Client: The target is a Tox-REase-5 domain-containing protein from Mycobacterium paragordonae. What chemical problem does the site pose for a nanobody?

Consultant: Its helices and loops mix charged side chains, exposed backbone and hydrophobic patches. A binder has to cover the greasy parts while replacing the hydrogen bonds that polar groups lose with their water. Everything I say about structures and binding comes from computation, not measurement.

Client: The target sequence is: MPYQGQISGMERPPSGYLPEYVEINPQTGLPVDYDGHVLRGPREVFLEAKDGFRGLAFAPDNSYWLSRAEGAVGQATRQLDALPEGAVLEWHVSDPYGAAALRELFDSNGLYDVTVIYTPKL

The starting nanobody is: DVQLQESGGGLVQAGGSLRLSCAASGSLSSMDMTGWWRQAPGKEREFVARITRSGKTFLADSVKGRFTISIDSAENTLALQMNRLKPEDTAVYYCFALSGRRYWGQGTQVTVSS

Folding the sequences together gives this model.
Amino acid sequence: MPYQGQISGMERPPSGYLPEYVEINPQTGLPVDYDGHVLRGPREVFLEAKDGFRGLAFAPDNSYWLSRAEGAVGQATRQLDALPEGAVLEWHVSDPYGAAALRELFDSNGLYDVTVIYTPKL
Amino acid sequence: DVQLQESGGGLVQAGGSLRLSCAASGSLSSMDMTGWWRQAPGKEREFVARITRSGKTFLADSVKGRFTISIDSAENTLALQMNRLKPEDTAVYYCFALSGRRYWGQGTQVTVSS
């Protein structure tokens, strides 16, 4: 079962691509994608699902993981920028070392307002 | 490539104010994020403040209420207004920009005397 569907609560469609939540940043007009969107009480929660990321913890200087790190920082930044007022952004990560590495990466880039959560695969 | 150049650093008495500026070779308003970091002697570089493309700001707890971050679109400069400065604010302050990759300035020294 794809991890993105687990986090978003949506089934994989016949096309093989899960639906994404596209928001338009009201200040920039730029679209941004999230993997899910739920309400927890009155609070909007926007969800991003990352399967793995263990290599960020153990091979951070590898060119692949440097590129993935830059991509993650950029994605989270654009997601925060487009976030509706009062909403929160959660990154659910299937690997505990990957989650820890992403937390440290986001802190080192000033992204303290992204919540990173280790959420095991079912 | 983005080139960043800080200015406005100097020596100031505790309780005083300074305004740092960062000039960029590219349009700051088109970058995902810009901000300020600082490094005191013998310490790791630490986050001070950042501002996103849409103007959403985040400041470190140690500077909230004293520092303000802003972008002057007409001058294409990032600014850090620093009020009620304390000796522990003494550091080299670095301008930072995110546009695909991370870009850093050369740094400007801020020294706060007691």
């Amino acid at each position: 079962m794809p991890y993105q569907g687990q986090i978003s609560g949506m089934e994989r469609p016949p096309s093989g691509y899960l639906p994404e939540y596209v928001e338009i940043n009201p200040q920039t007009g730029l679209p941004v994608d999230y993997d899910g969107h739920v309400l927890r009480g009155p609070r909007e929660v926007f969800l991003e699902a990352k399967d793995g990321f263990r290599g960020l913890a153990f091979a951070p200087d590898n060119s692949y993981w440097l590129s993935r790190a830059e991509g993650a920082v950029g994605q989270a930044t654009r997601q925060l920028d487009a976030l509706p007022e009062g909403a929160v952004l959660e990154w659910h990560v299937s690997d505990p070392y990957g989650a820890a590495a992403l937390r440290e990466l986001f802190d080192s880039n000033g992204l303290y307002d992204v919540t990173v959560i280790y959420t095991p695969k079912l | 490539d983005v080139q960043l150049q800080e200015s406005g650093g100097g020596l100031v008495q505790a309780g005083g104010s300074l305004r740092l500026s960062c000039a960029a070779s590219g349009s700051l308003s088109s970058m995902d994020m810009t901000g300020w970091w600082r490094q005191a002697p013998g310490k790791e570089r630490e986050f001070v403040a950042r501002i996103t493309r849409s103007g959403k700001t985040f400041l470190a707890d140690s500077v909230k209420g004293r520092f303000t971050i802003s972008i002057d679109s007409a001058e294409n400069t990032l600014a850090l207004q620093m009020n009620r400065l304390k000796p522990e604010d003494t550091a080299v302050y670095y301008c930072f920009a995110l546009s695909g990759r991370r870009y850093w300035g050369q740094g400007t020294q801020v020294t706060v005397s007691s």

Consultant: Numbering runs sequentially along each chain, with no antibody scheme. Each candidate is compared with the best design so far, the parent sequence.

Client: Take T52S with S54A in CDR2. Both original residues hydrogen-bond to target D81, and S54 also touches target Q27. Good or bad for binding?

Consultant: Very bad, by prediction, and no reliable pose emerges. Alanine lacks a hydroxyl to offer the carboxylate, and serine lacks threonine's packing methyl. Either loss could be responsible.

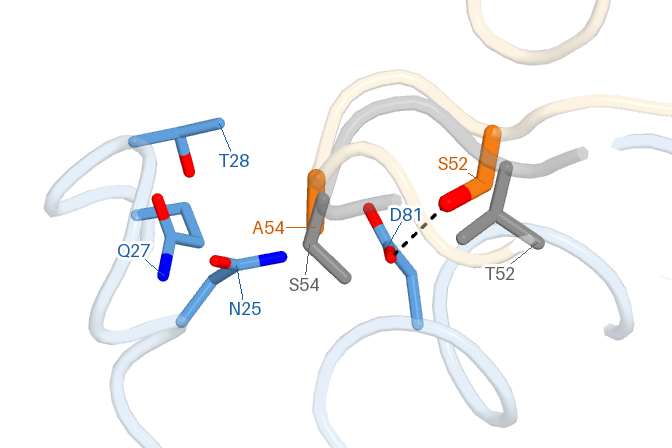
T52S and S54A near target Q27 and D81, with old side chains gray, new ones orange and target residues blue. Throughout, dashed lines are the polar contacts of just the one model drawn; the discussion ignores those that don't recur across predictions.

Client: In CDR3, L98 rests against target V73 and T77. Would L98M be preferred over the parent sequence?

Consultant: No, the parent is predicted to bind better. Methionine reaches the same two residues, so the contacts don't explain it. Perhaps branched leucine suits this helix surface better than a flexible chain.

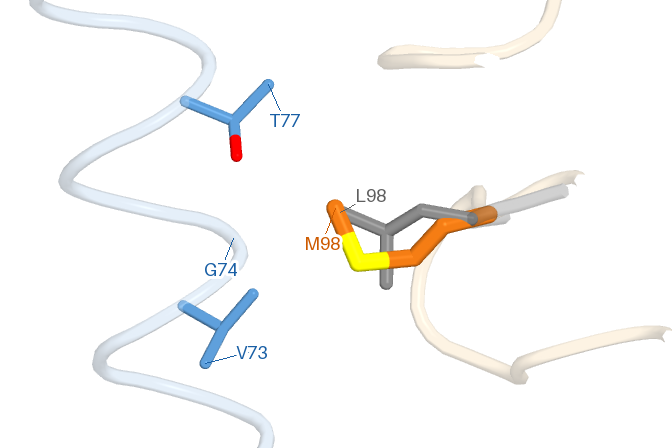
L98M beside target V73, G74 and T77.

Client: After S54D, which replaces the serine bonded to target D81, is binding more or less avid?

Consultant: Far less avid, the model suggests, and the binder's placement becomes uncertain. The likely cause is a negative charge facing D81 where a hydrogen-bond donor used to be.

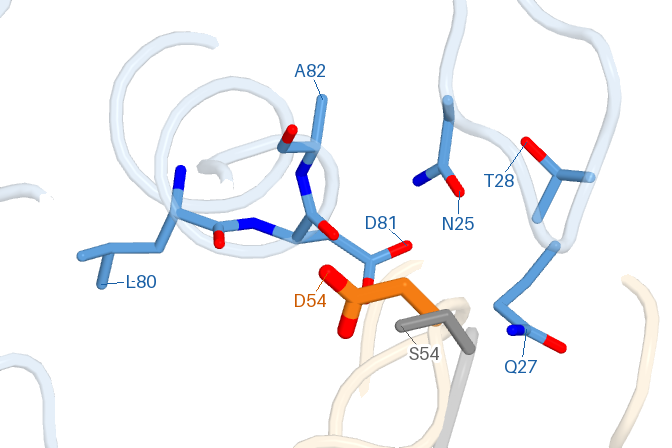
S54D laid onto the parent's pose, near target Q27 and D81.

Client: Now T52N with K56Y. T52 bonds to target D81, and K56 in the same loop bonds to the backbone of target L80, D81 and L83. Good or bad?

Consultant: Very bad in the prediction, which yields no dependable complex. Lysine's charge suits the backbone carbonyls exposed at a helix end, and tyrosine probably cannot replace it. Asparagine may contribute to the loss too.

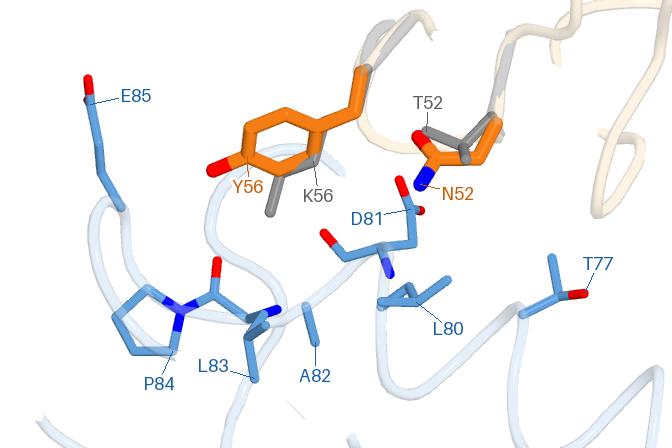
T52N and K56Y laid onto the parent's pose, near target L80, D81 and L83.

Client: Would R53P with L98G be preferred? R53 in CDR2 leans on target T28, and L98 covers target V73 and T77.

Consultant: No, the parent's predicted binding is far better. Proline only grazes target T28 and D81, and glycine keeps no stable contact. The binder shifts, losing the salt bridge from its R50 to target D113 and the packing of its F58, though its M33 and F47 gain contacts. Removing two supporting side chains plausibly unseats it.

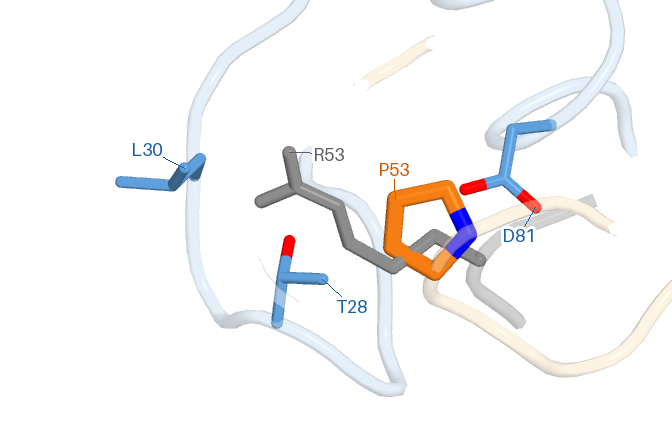
R53P near target T28, L30 and D81.

Client: What about S54L with L98G, changing a partner of target D81 and the leucine on target V73 and T77? More or less avid?

Consultant: Much less, by prediction, with no trustworthy pose. Leucine's side chain cannot hydrogen-bond to D81, and glycine leaves the helix patch uncovered. Their effects can't be separated here.

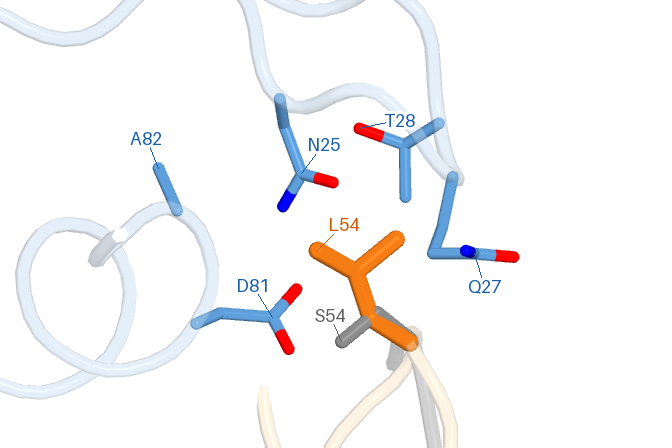
S54L laid onto the parent's pose, near target Q27, T28 and D81.

Client: D32 in CDR1 forms a salt bridge with target R78, while F96 in CDR3 just brushes target N109. Are D32E and F96Y good or bad?

Consultant: Neither, as modelled, so the parent stays. Glutamate preserves the salt bridge, and tyrosine adds a hydrogen bond to N109. That bond may only repay the cost of shedding water.

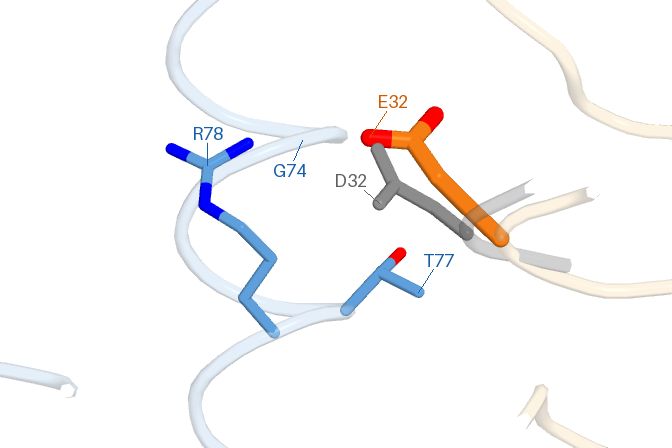
D32E beside target T77 and R78.

Client: R102 in CDR3 hydrogen-bonds to target N109. Would R102F be preferred?

Consultant: Yes, it is predicted to bind better and becomes the parent sequence. F102 lies against target E70 and bonds to it through its own backbone. The binder's F47 and F58 gain contacts with target N109 and G110, respectively, while a few others lapse, including the salt bridge from binder R50. The ring probably seats CDR3 better on the helix.

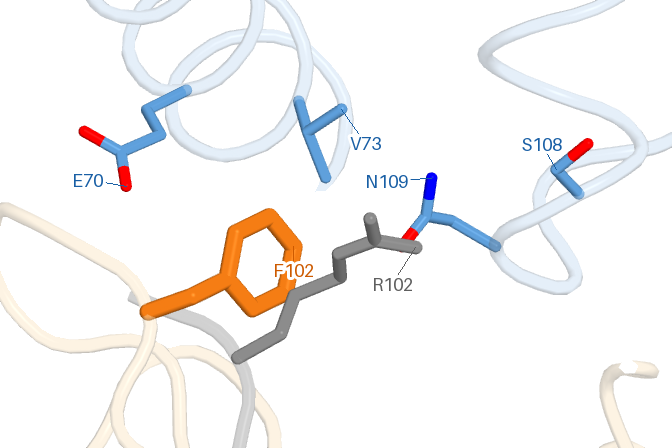
R102F among target E70, V73 and N109.

Client: In this parent, R50 in CDR2 bonds to the backbone of target G110, and L98 touches target V73. After R50Q with L98H, is binding more or less avid?

Consultant: Far less avid, in the model. Glutamine loses the G110 bond and makes only glancing contacts. Histidine gives up V73 for a bond to the backbone of target E70, which apparently cannot offset the two losses.

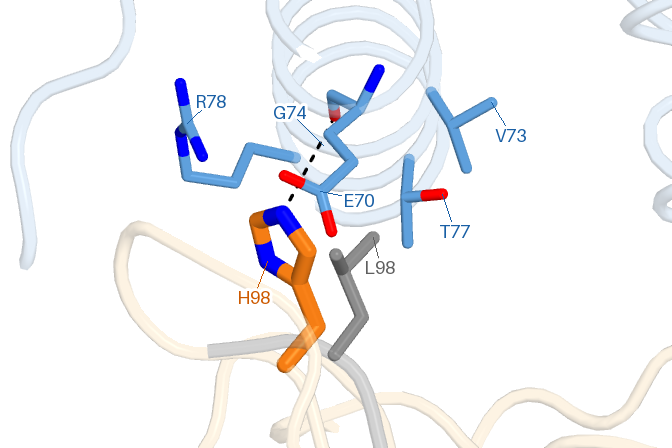
L98H near target E70, V73 and T77.

Client: L98F alone puts a ring in place of the leucine on target V73. Good or bad?

Consultant: Bad, by prediction. The ring contacts target V73 and G74, but binder F102 loses its hold on E70 and meets target N109 instead. The extra bulk seems to displace a useful neighbour.

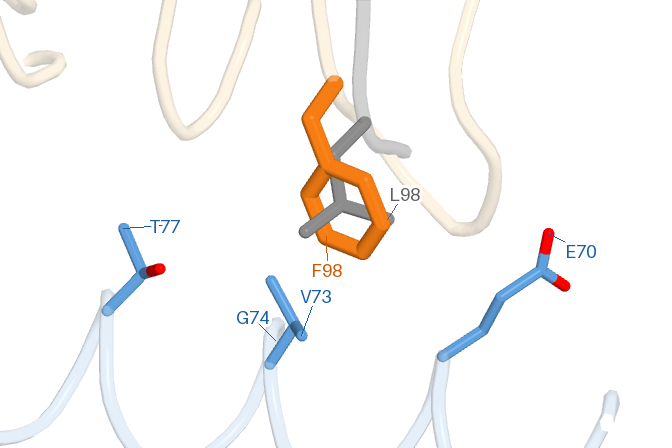
L98F beside target E70, V73 and G74.

Client: S99 in CDR3 has no lasting contact with the target. Would S99E be preferred?

Consultant: No, neither is predicted to bind better, and the parent stays. Glutamate finds no steady partner either, so its charge presumably sits in solvent.

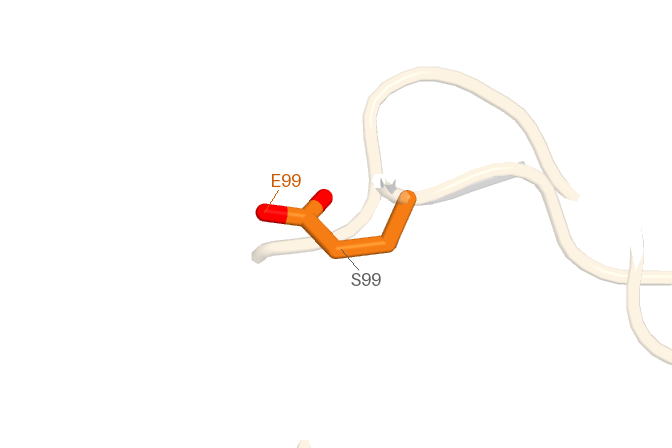
S99E, with no target residue close enough to be drawn.

Client: Try D32N with R53Y. D32 pairs with target R78, and R53 now lies on target T28 and L30. More or less avid?

Consultant: Much less avid, it is predicted, and no convincing pose forms. Asparagine keeps aspartate's shape but lacks the charge for a salt bridge. Tyrosine could also fit poorly, so the charge is only one suspect.

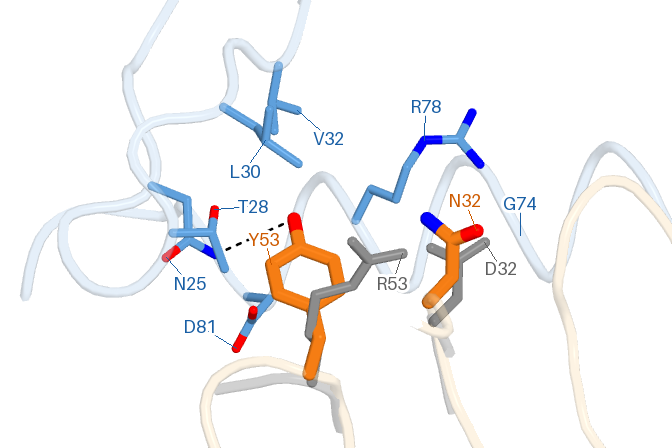
D32N and R53Y near target T28, L30 and R78.

Client: And R53T with F58Y? R53 covers target T28 and L30, while F58 in CDR2 covers target G110 and Y112. Good or bad?

Consultant: Bad, as computed. Threonine hardly reaches T28 and leaves L30, and tyrosine keeps Y112 but loses G110. Arginine's long chain may be useful here as packing surface, although both edits shed contacts.

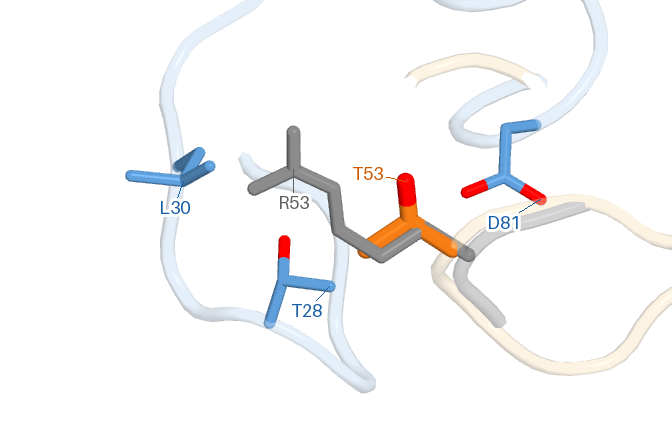
R53T near target T28, L30 and D81.

Client: Would D32Y with R101H be preferred? D32 holds target R78, and R101 in CDR3 only skims target E70.

Consultant: No, the parent is expected to bind far better, and the candidate has no credible pose. Losing the salt bridge is the likelier cause, though removing a positive charge near E70 could matter too.

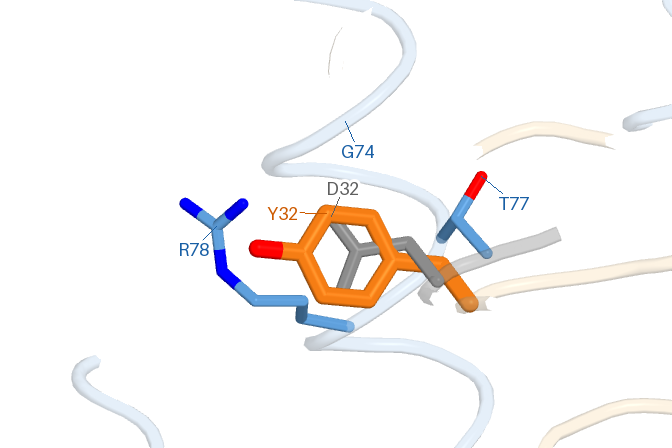
D32Y beside target G74, T77 and R78.

Client: F58 sits on target G110 and Y112, and F102 on target E70. After F58W with F102N, is binding more or less avid?

Consultant: Far less, according to the prediction. Tryptophan keeps Y112 and trades G110 for target D113, while asparagine scarcely meets E70. Losing the ring at 102 plausibly hurts, but tryptophan may share the blame.

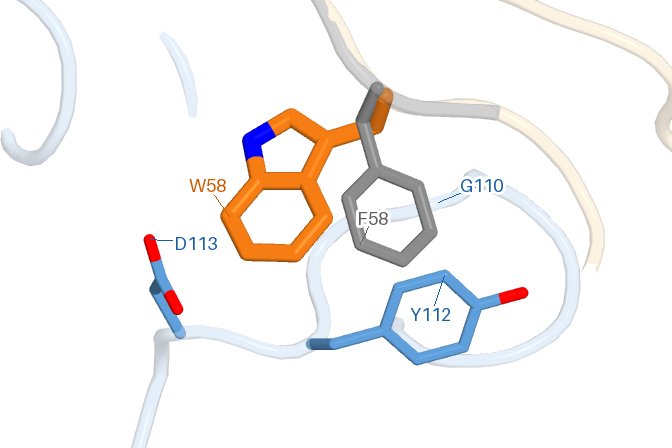
F58W near target G110, Y112 and D113.

Client: Consider K56R with F58A. K56 now bonds to the backbone of target L80 and D81, and F58 rests on target G110 and Y112. Good or bad?

Consultant: Good, by prediction, and both edits join R102F in the parent sequence. Arginine bonds to the backbone of target L80, D81 and L83. Alanine still touches Y112, and the binder's framework F47 regains that residue. Arginine's several donors may cap the helix better, or alanine may make room, but neither is tested alone.

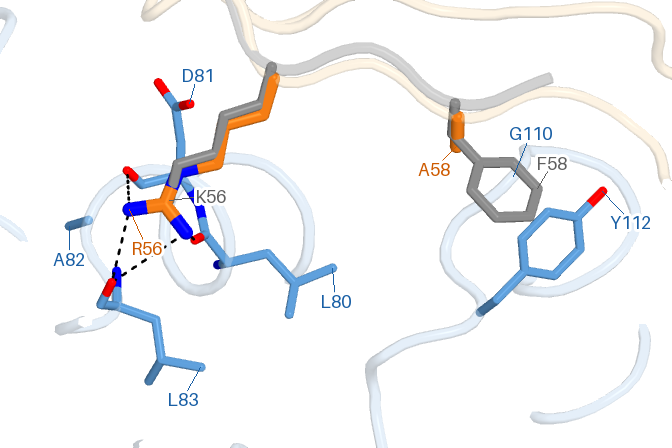
K56R and F58A near target L80, D81, L83 and Y112.

Client: Would D32I with R50Y be preferred over that parent? D32 pairs with target R78, and R50 bonds to the backbone of target G110.

Consultant: No, the parent is far ahead in predicted binding, and the candidate cannot be placed reliably. Isoleucine offers R78 no countercharge, and tyrosine may not reproduce arginine's bond.

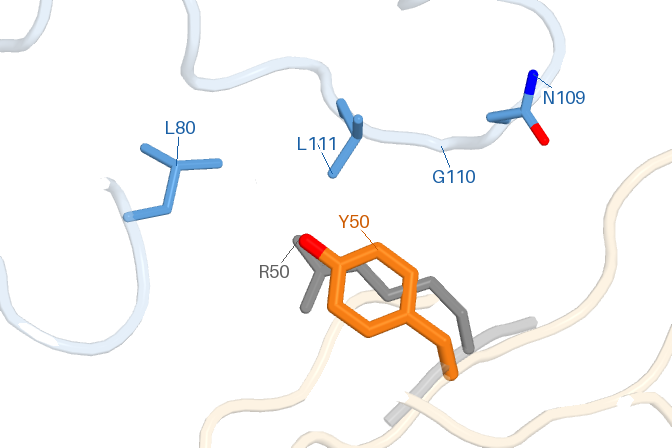
R50Y near target N109, G110 and L111.

Client: How about D32K with L98T, at the contacts with target R78 and V73, respectively? More or less avid?

Consultant: Much less avid in the model, with the pose left in doubt. Lysine would be expected to repel R78, and threonine brings less hydrophobic surface to V73.

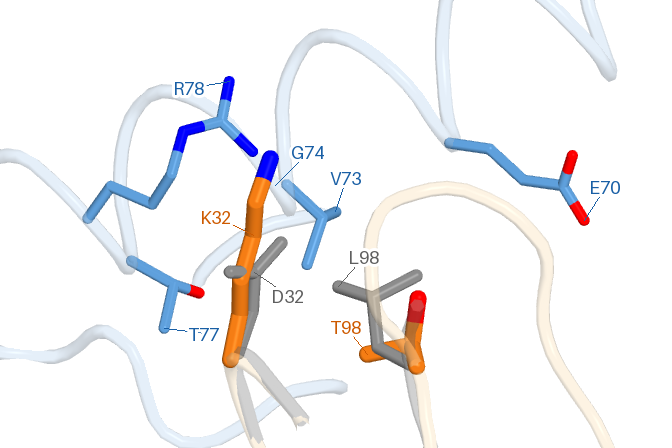
D32K and L98T laid onto the parent's pose, near target V73 and R78.

Client: M33 in CDR1 presses on target T77, and S54 touches target Q27 and bonds to D81. Are M33T and S54H good or bad?

Consultant: Bad, by prediction. Histidine retains both hydrogen bonds to D81, but Q27 is lost and binder R53 leaves target T28 and L30. Threonine hardly reaches T77. So position 54 can apparently hold a larger donor, perhaps at its neighbour's expense.

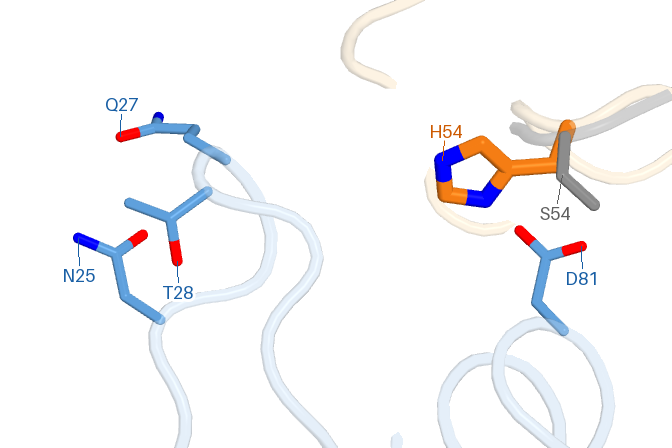
S54H near target Q27, T28 and D81.

Client: Which design is best overall?

Consultant: The one carrying K56R, F58A and R102F. It is predicted to bind far better than the start, with a confidently modelled interface.

Its sequence is: DVQLQESGGGLVQAGGSLRLSCAASGSLSSMDMTGWWRQAPGKEREFVARITRSGRTALADSVKGRFTISIDSAENTLALQMNRLKPEDTAVYYCFALSGRFYWGQGTQVTVSS

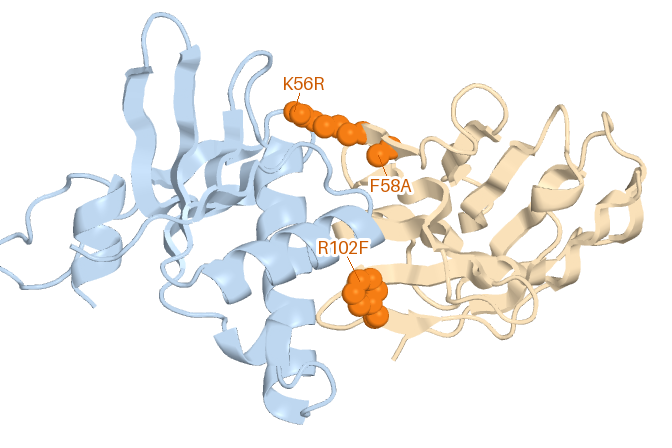
The whole final complex, with the target pale blue, the binder pale orange and the changed side chains as orange spheres.

Client: So what does this target want from a binder?

Consultant: The predictions favor hydrogen-bond donors around target D81: binder T52 and S54 for its carboxylate, and a positive residue at 56 for the nearby backbone. They favor an acid at binder 32 facing target R78, and R50 against the backbone of target G110.

For packing, they favor binder L98 on target V73, F102 on E70 and V73, M33 on T77, and R53 on T28 and L30. Binder F47 covers the stretch from target S108 to Y112, and alanine suffices at binder 58 when paired with R56.

They argue against an acid at binder 54, and against methionine or phenylalanine at 98. Removing the acid at 32, the donor side chain at 54 or the ring at 102 also looks unwise, though that evidence comes largely from paired edits.